# Mutating a minibinder against a DUF3052 domain-containing protein

The target was a DUF3052 domain-containing protein.

Target sequence: MQETIKKFKFKDKGIVLNAPDSLEDKFVELGFETSLHKEDKSKNTLVFINNQKEYLDFLTNSLERIEDDSVLWFGYPKGTSKIKTDINRDTIRTTGEEFGITTVTAVSINETWSALRFRPIDKVGKR

Starting binder sequence: MERALEEAFRRYMEAKERSRERGGPDRAYREALREFEDRALRELGRERAERAARALRRVLRFVGKARVEGRRVTYEEVLRAFREFLREEQ

Structure prediction before any mutation:
Amino acid sequence: MQETIKKFKFKDKGIVLNAPDSLEDKFVELGFETSLHKEDKSKNTLVFINNQKEYLDFLTNSLERIEDDSVLWFGYPKGTSKIKTDINRDTIRTTGEEFGITTVTAVSINETWSALRFRPIDKVGKR
Amino acid sequence: MERALEEAFRRYMEAKERSRERGGPDRAYREALREFEDRALRELGRERAERAARALRRVLRFVGKARVEGRRVTYEEVLRAFREFLREEQ
């Protein structure tokens, strides 16, 4: 778990949201918080999403609590997992672009979960 | 606000809507985004162009949230939001 977390390039203690129970304890042991602060924007964020509803809920209700162009990752089920879902890497990207963010890179969390890093749409794709 | 930037904004929002109808971002969408960014740079300079880009992203969140909530927004409301967000970024 510690070596996997290094791939996220968090610069400080992070916030992990909606993690599976089996993973949440591991993140908490490593100093992660599990909820957004009302007063400060989050600069290091990993959000687990199981499906399109959870993803849209975050984009509409919580994305404004994320610091602009900070370290933002979405964890999602791998296509090979047992988790039935209506999202994948491509739909996560296209939906995110509707909200002004797009994918940069991916890492594997474990056999079940992958993560995608996001940045503002105007910061990706070089001009 | 310079009319050219608002025209680029309109063209971007139209391209975005068409790309959504065609299954997601395509070449026309990305070209319209680049045109908006280039126009902002030419009309406003580097620093203010960055602020315009942030205003655009705030508009995207505004429109996306409305769509999820089942609210219809007119282009006039969208343009008004862009102008307001641009002022706030100044």
């Amino acid at each position: 778990m510690q070596e996997t977390i290094k791939k996220f390039k968090f610069k400080d203690k992070g916030i992990v949201l909606n993690a599976p129970d089996s993973l949440e304890d591991k993140f908490v042991e490593l100093g992660f918080e599990t909820s957004l602060h009302k007063e400060d924007k989050s600069k290091n964020t990993l959000v687990f999403i199981n499906n399109q509803k959870e993803y849209l809920d975050f984009l509409t209700n919580s994305l404004e609590r994320i610091e602009d162009d900070s370290v933002l990752w979405f964890g999602y089920p791998k296509g090979t997992s047992k988790i039935k879902t209506d999202i994948n890497r491509d739909t996560i990207r296209t939906t995110g672009e509707e909200f002004g963010i797009t994918t940069v890179t991916a890492v594997s969390i474990n056999e079940t979960w992958s993560a995608l890093r996001f940045r503002p749409i105007d910061k990706v794709g070089k001009r | 606000m310079e009319r050219a930037l608002e025209e680029a904004f309109r063209r971007y929002m139209e391209a975005k809507e068409r790309s959504r109808e065609r299954g997601g971002p395509d070449r026309a969408y990305r070209e319209a985004l680049r045109e908006f960014e280039d126009r902002a740079l030419r009309e406003l300079g580097r620093e203010r162009a960055e602020r315009a880009a942030r205003a655009l992203r705030r508009v995207l969140r505004f429109v996306g949230k409305a769509r999820v909530e089942g609210r219809r927004v007119t282009y006039e409301e969208v343009l008004r939001a862009f102008r307001e967000f641009l002022r706030e970024e100044q």

All structures and binding effects described here were predicted by computation, and none was measured.

## Trial 1

The first trial combined p.Arg57Met and p.Arg61Leu in the binder's third helix. Arg57 formed salt bridges with target Asp68 and Asp122 and rested against Pro120, while Arg61 lay against target Leu63.

The variant was predicted to bind far worse than the starting design, which remained the running best. It could not be placed reliably on the target. Losing the positive charge between two aspartates was a plausible cause, although either mutation could have contributed.

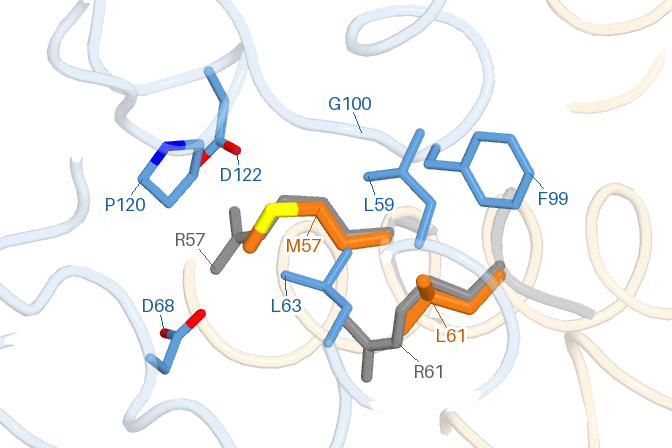
Mutations p.Arg57Met and p.Arg61Leu overlaid on the earlier pose, with old side chains gray, new ones orange and target residues, including Leu63, Asp68 and Asp122, blue. Dashes in these pictures mark polar contacts in a single prediction; only those that persist from model to model count as bonds in the text.

## Trial 2

Also in helix 3, p.Arg54Tyr replaced an arginine that only grazed target Asp68.

Placed in the running best, it left predicted binding about where it was and was not kept. The tyrosine settled against Asp68, but that closer contact apparently added little.

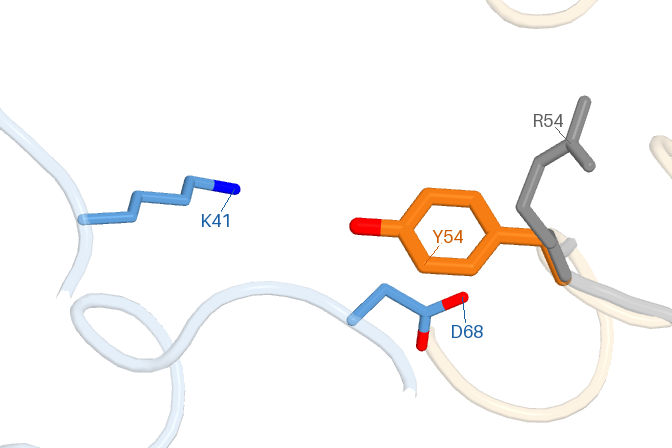
Mutation p.Arg54Tyr beside target Lys41 and Asp68.

## Trial 3

Mutations p.Gly64Tyr and p.Lys65Gly changed neighbors in helix 3. Gly64 brushed target Phe99, and Lys65 leaned on target Thr60.

The running best was predicted to remain much the better binder. The variant had no dependable pose. A bulky ring might have crowded Phe99, or the new glycine might have cost the Thr60 contact, but these effects were not separated.

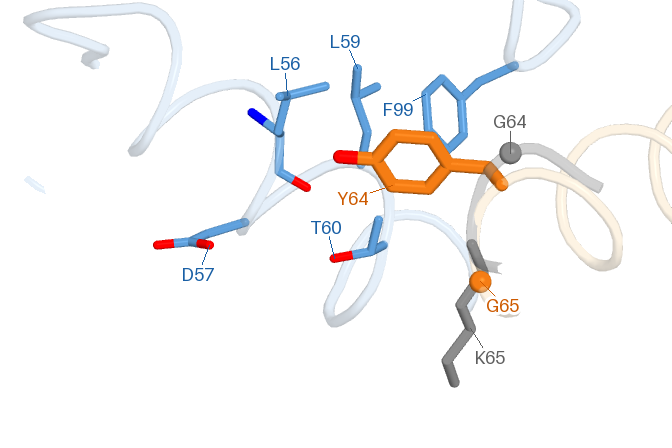
Mutations p.Gly64Tyr and p.Lys65Gly overlaid on the earlier pose, near target Thr60 and Phe99.

## Trial 4

Here p.Glu37Asp shortened a helix 2 side chain that touched target Asp122, and p.Lys65Arg replaced the lysine on target Thr60.

Predicted binding suffered badly, and neither was kept. Both mutations preserved charge, so side-chain length or shape probably mattered, though there was no reliable complex to inspect.

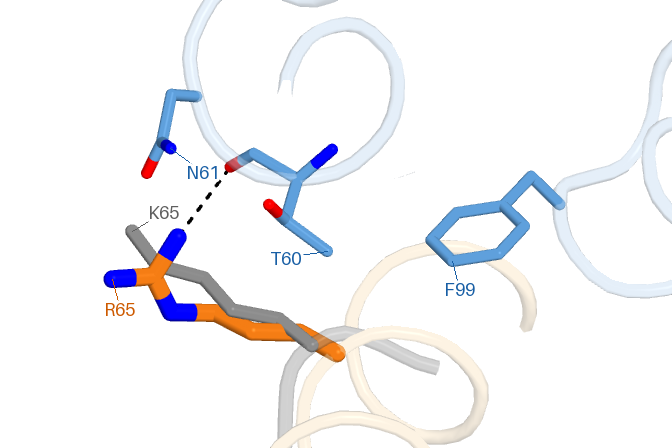
Mutation p.Lys65Arg near target Thr60, Asn61 and Phe99.

## Trial 5

Mutation p.Arg61Ile put a short, branched hydrophobic residue in place of the arginine against target Leu63.

The prediction marked it as probably a worse binder, and it was dropped. Ile61 touched target Leu63 and Glu64, but the pose shifted. Target Ile121 gained contacts with binder Pro25, Tyr29 and Arg30 while losing Leu33, and binder Lys16 no longer lay against target Glu98. The cost may have come from this wider rearrangement.

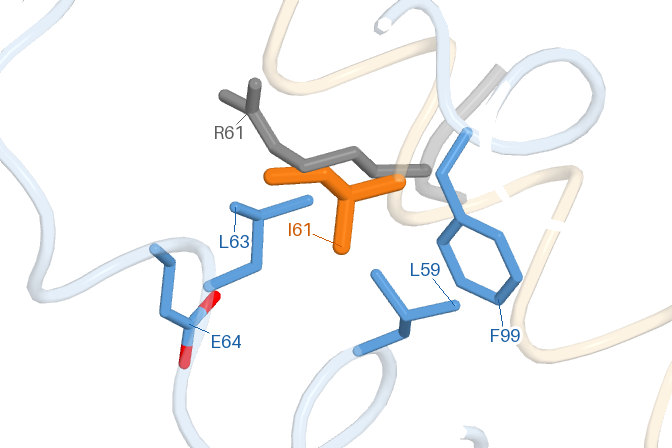
Mutation p.Arg61Ile beside target Leu63 and Glu64.

## Trial 6

Two charges in helix 3 were reversed by p.Glu50Arg and p.Glu69Arg. Glu50 formed a salt bridge with target Lys123 and sat near the like-charged Asp122, whereas Glu69 had no steady partner.

The modelled hold on the target became far looser, with no trustworthy pose, and both glutamates stayed. Arg50 might have repelled target Lys123, but neither reversal was tried alone.

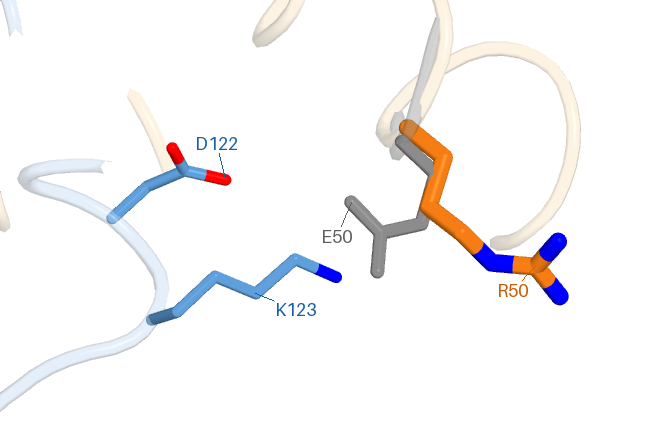
Mutation p.Glu50Arg near target Asp122 and Lys123.

## Trial 7

Mutation p.Arg57Thr replaced the helix 3 arginine that bridged target Asp68 and Asp122 and touched Pro120.

This variant was predicted to bind far worse and was discarded. No convincing binding mode emerged. Threonine is short and neutral, which suggested that this acidic site needed arginine's reach and charge, consistent with the methionine variant in trial 1.

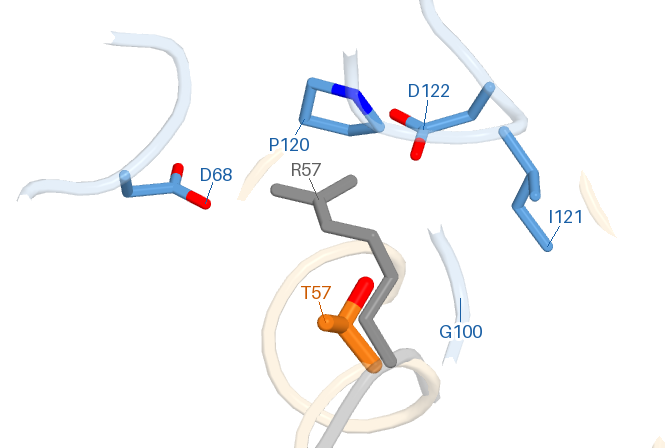
Mutation p.Arg57Thr overlaid on the earlier pose, near target Asp68, Pro120 and Asp122.

## Trial 8

Mutation p.Lys65His changed only the helix 3 lysine resting on target Thr60.

In the running best, it shifted predicted binding sharply for the worse, so lysine stayed. The binder's placement became uncertain. A compact, mostly neutral ring perhaps could not reproduce the fit of a long, flexible lysine.

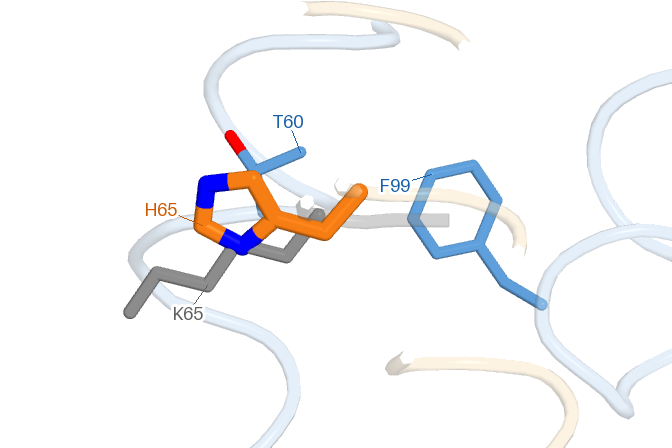
Mutation p.Lys65His beside target Thr60 and Phe99.

## Trial 9

This trial paired p.Pro25Ala, in the loop between the first two helices, with p.Ala52Val in helix 3. Pro25 lay against target Thr94 and Glu97, while Ala52 made no lasting target contact.

The variant was predicted to outperform the running best by a wide margin and took its place, carrying both mutations forward. The Ala25 backbone hydrogen-bonded to target Glu97, and Val52 still had no steady partner. Binder Tyr29 and Leu33 gained contacts with target Ile121 and Asp122, respectively. Like-charge encounters disappeared at binder Arg30 and Glu50, although one appeared at Arg57, and Lys16 lost its packing against target Glu98.

Alanine has the backbone NH that proline lacks, which could explain the new bond. Val52 might also have adjusted the helical bundle, so the credit belonged to the pair.

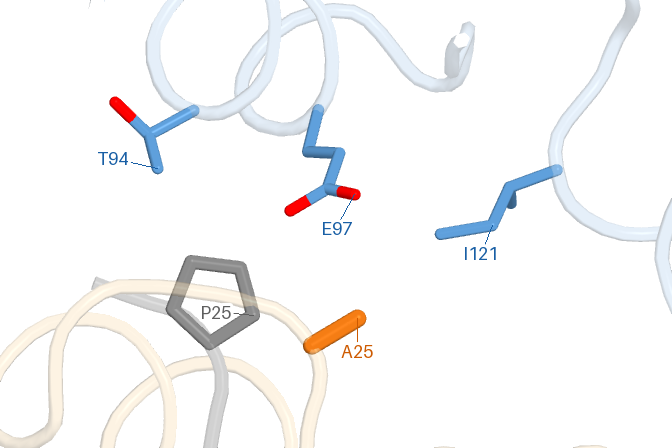
Mutation p.Pro25Ala near target Thr94, Glu97 and Ile121.

## Trial 10

Mutation p.Arg61Trp replaced a helix 3 arginine that now both touched target Leu63 and formed a salt bridge with Asp68.

Predicted binding suffered greatly, and arginine was retained. Trp61 contacted target Leu63, Glu64 and Phe99 and hydrogen-bonded to the Leu59 backbone. These contacts apparently could not make up for losing a flexible cation near Asp68.

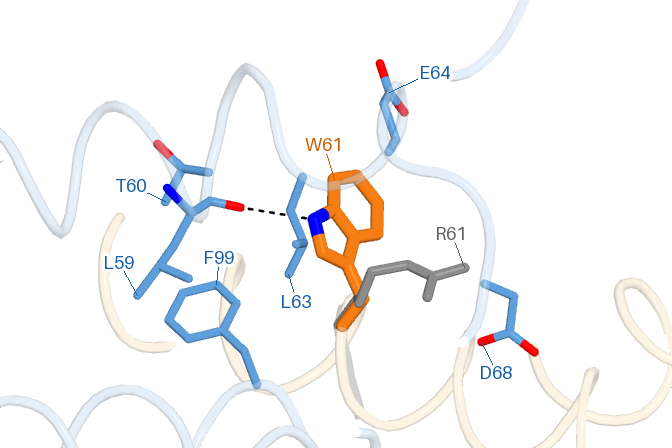
Mutation p.Arg61Trp among target Leu59, Leu63, Glu64, Asp68 and Phe99.

## Trial 11

Next came p.Leu33Phe with p.Arg61Lys. Leu33, in helix 2, sat against target Ile121 and Asp122, while Arg61 engaged target Leu63 and Asp68.

The prediction pointed to a much worse binder, and both were dropped. Phe33 kept only Asp122, and Lys61 kept only Leu63. Positive charge alone thus seemed insufficient to preserve the salt bridge, though the lost Ile121 contact may also have mattered.

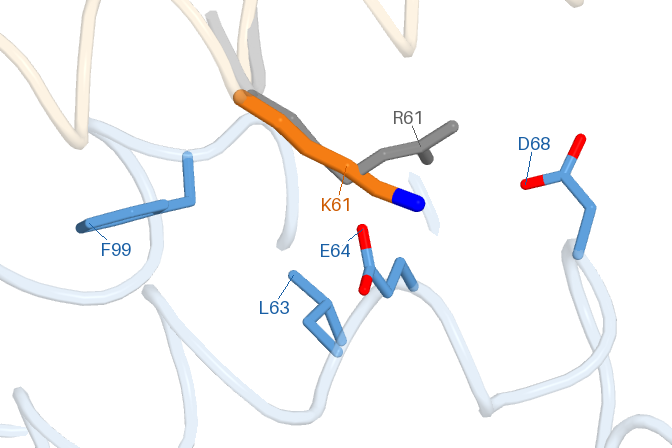
Mutation p.Arg61Lys near target Leu63 and Asp68.

## Trial 12

In helix 2, p.Arg30Lys replaced an arginine that only skimmed target Ile121 and Val124.

The computed hold was far looser, and the running best stood. Lys30 made no persistent target contact. The loss of such light contacts did not explain so large an effect.

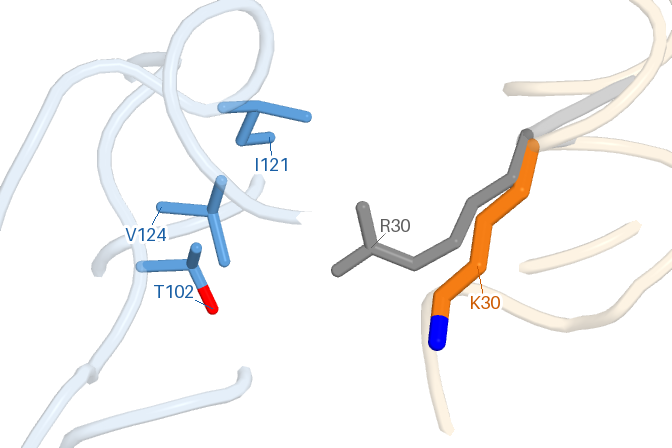
Mutation p.Arg30Lys near target Thr102, Ile121 and Val124.

## Trial 13

Mutation p.Lys65Gln exchanged the helix 3 lysine on target Thr60 for a neutral amide.

The variant was expected to bind far worse, lacked a well-defined pose and was set aside. Together with histidine, and less directly the paired glycine and arginine mutations, it suggested a need for lysine's particular combination of shape and charge.

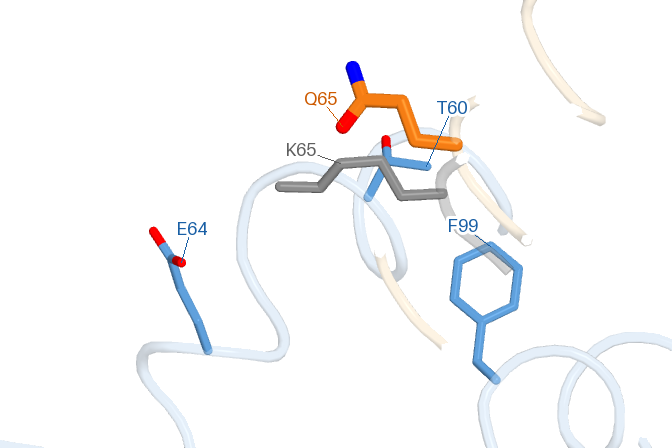
Mutation p.Lys65Gln near target Thr60, Glu64 and Phe99.

## Trial 14

Here p.Tyr12Phe in helix 1 accompanied p.Leu33Phe in helix 2. Tyr12 had no steady target contact, and Leu33 touched target Ile121 and Asp122.

The running best remained the better binder in the prediction. Phe33 kept both partners this time, Phe12 found none, and binder Arg34 and Glu37 gained contacts with target Val124 and Asp122, respectively. The contacts left the decline unexplained.

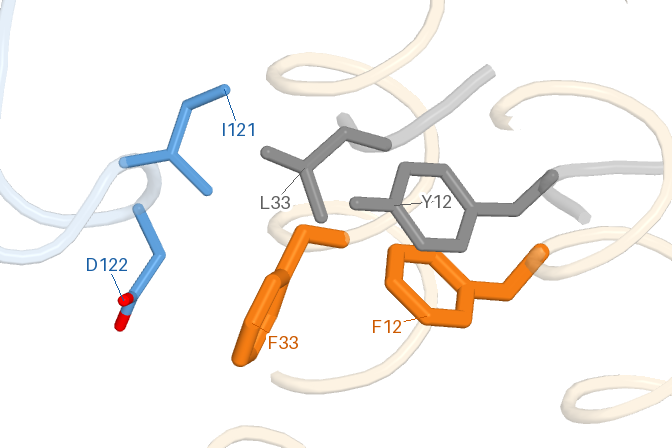
Mutations p.Leu33Phe and p.Tyr12Phe, with target Ile121 and Asp122.

## Trial 15

Mutations p.Gly24Met and p.Arg30Ile altered two lightly engaged positions. Loop residue Gly24 grazed target Thr94 and Glu97, and Arg30 brushed target Ile121 and Val124.

Together they shifted predicted binding strongly for the worse, and neither was kept. No reliable complex emerged. The loop may have needed glycine's backbone freedom, or the beta-branched isoleucine may have suited helix 2 poorly.

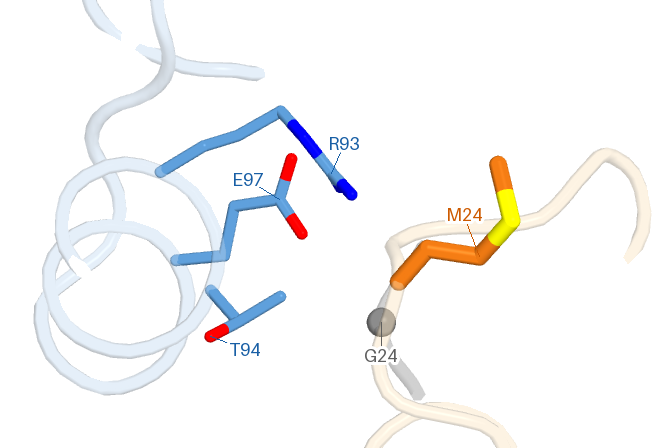
Mutation p.Gly24Met near target Arg93, Thr94 and Glu97.

## Trial 16

Mutation p.Arg30Tyr put an aromatic ring in helix 2, where arginine scarcely reached target Ile121 and Val124.

Predicted binding improved, and the variant became the running best. Tyr30 lay against target Ile121 and Gly125. Its broad, rigid ring probably covered this nonpolar patch better than arginine, lysine or isoleucine could.

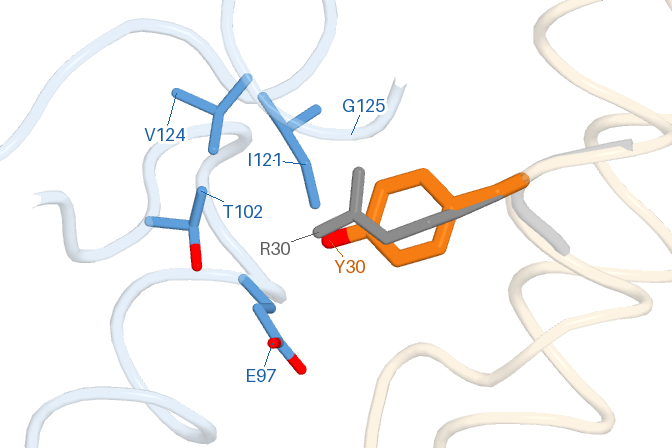
Mutation p.Arg30Tyr near target Glu97, Ile121, Val124 and Gly125.

## Trial 17

In helix 1, p.Lys16Leu replaced the lysine that formed a salt bridge with target Glu98.

The model marked this as probably a worse binder, and it was not adopted. Leu16 made no steady contact, so a polar interaction seemed to have been lost with nothing in return.

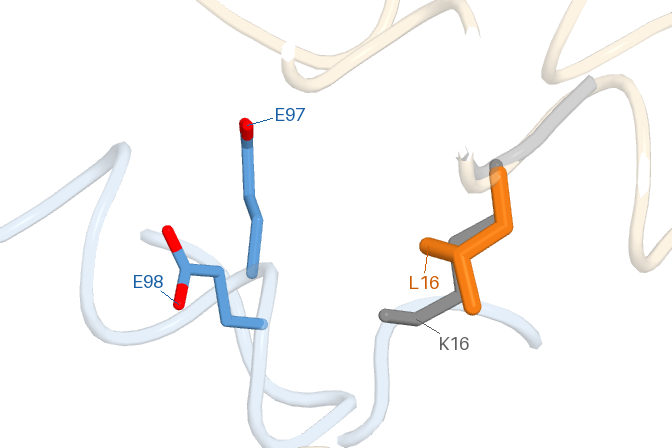
Mutation p.Lys16Leu beside target Glu97 and Glu98.

## Trial 18

This trial combined p.Lys16Tyr in helix 1 with p.Glu37Leu in helix 2. Lys16 paired with target Glu98, while Glu37 sat close to the like-charged target Asp122.

The predicted hold tightened, and both mutations were kept. Tyr16 lay along Glu98 and hydrogen-bonded to its backbone, and Leu37 rested on Asp122. Binder Tyr30 gained a hydrogen bond to target Glu97 as Ala25 lost its own, and Tyr29 and Tyr30 came away from target Ile121. Binder Arg34 met target Lys126, and binder Glu50 again approached Asp122.

Tyrosine plausibly compensated for the lost salt bridge as leucine had not, while Leu37 may have relieved repulsion. Their separate contributions remained unknown.

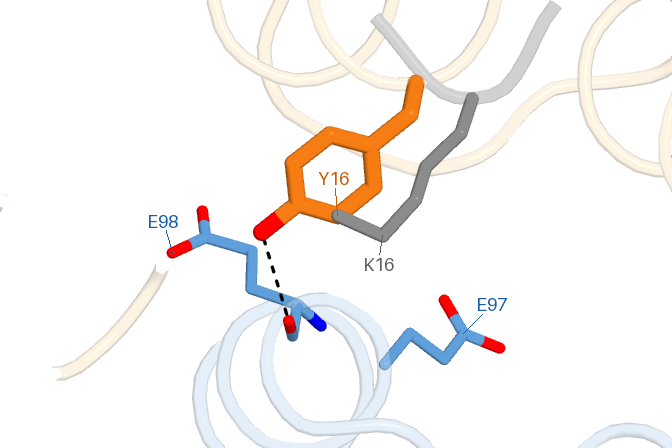
Mutation p.Lys16Tyr beside target Glu97 and Glu98.

## What the target wanted from a binder

The best design overall came from trial 18 and carried p.Lys16Tyr, p.Pro25Ala, p.Arg30Tyr, p.Glu37Leu and p.Ala52Val. It was predicted to bind far better than the start, with a confidently modelled interface.

Final binder sequence: MERALEEAFRRYMEAYERSRERGGADRAYYEALREFLDRALRELGRERAERVARALRRVLRFVGKARVEGRRVTYEEVLRAFREFLREEQ

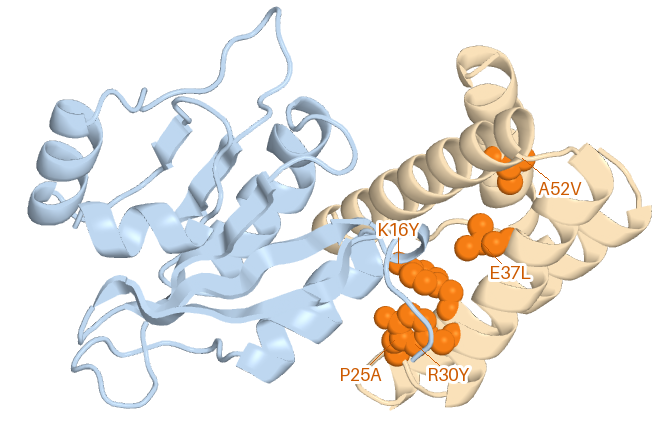
The whole final complex, with the target pale blue, the binder pale orange and side chains that differ from the start as orange spheres.

The predictions favored preserving the binding face of helix 3: Arg57 between target Asp68 and Asp122, Arg61 against target Leu63, and Lys65 on target Thr60. Every variant that altered one of these three fared worse, even when charge was conserved. Beside them, binder Leu60 covered target Phe99 and Gly100, and binder Val68 met target Leu56 and Thr60, although neither hydrophobic residue was varied.

Elsewhere, the predictions favored tyrosine at binder position 30, able to pack or hydrogen-bond near target Ile121 and Glu97, and retaining Leu33 against target Ile121. They also favored two pairs of binder residues: Ala25 beside target Glu97 together with Val52, and Tyr16 on target Glu98 together with a neutral Leu37 against target Asp122.

They argued against replacing the long basic side chains at 57, 61 and 65, giving up the contact with target Glu98, or assuming that a conservative substitution or a bulkier side chain with extra contacts would be safe.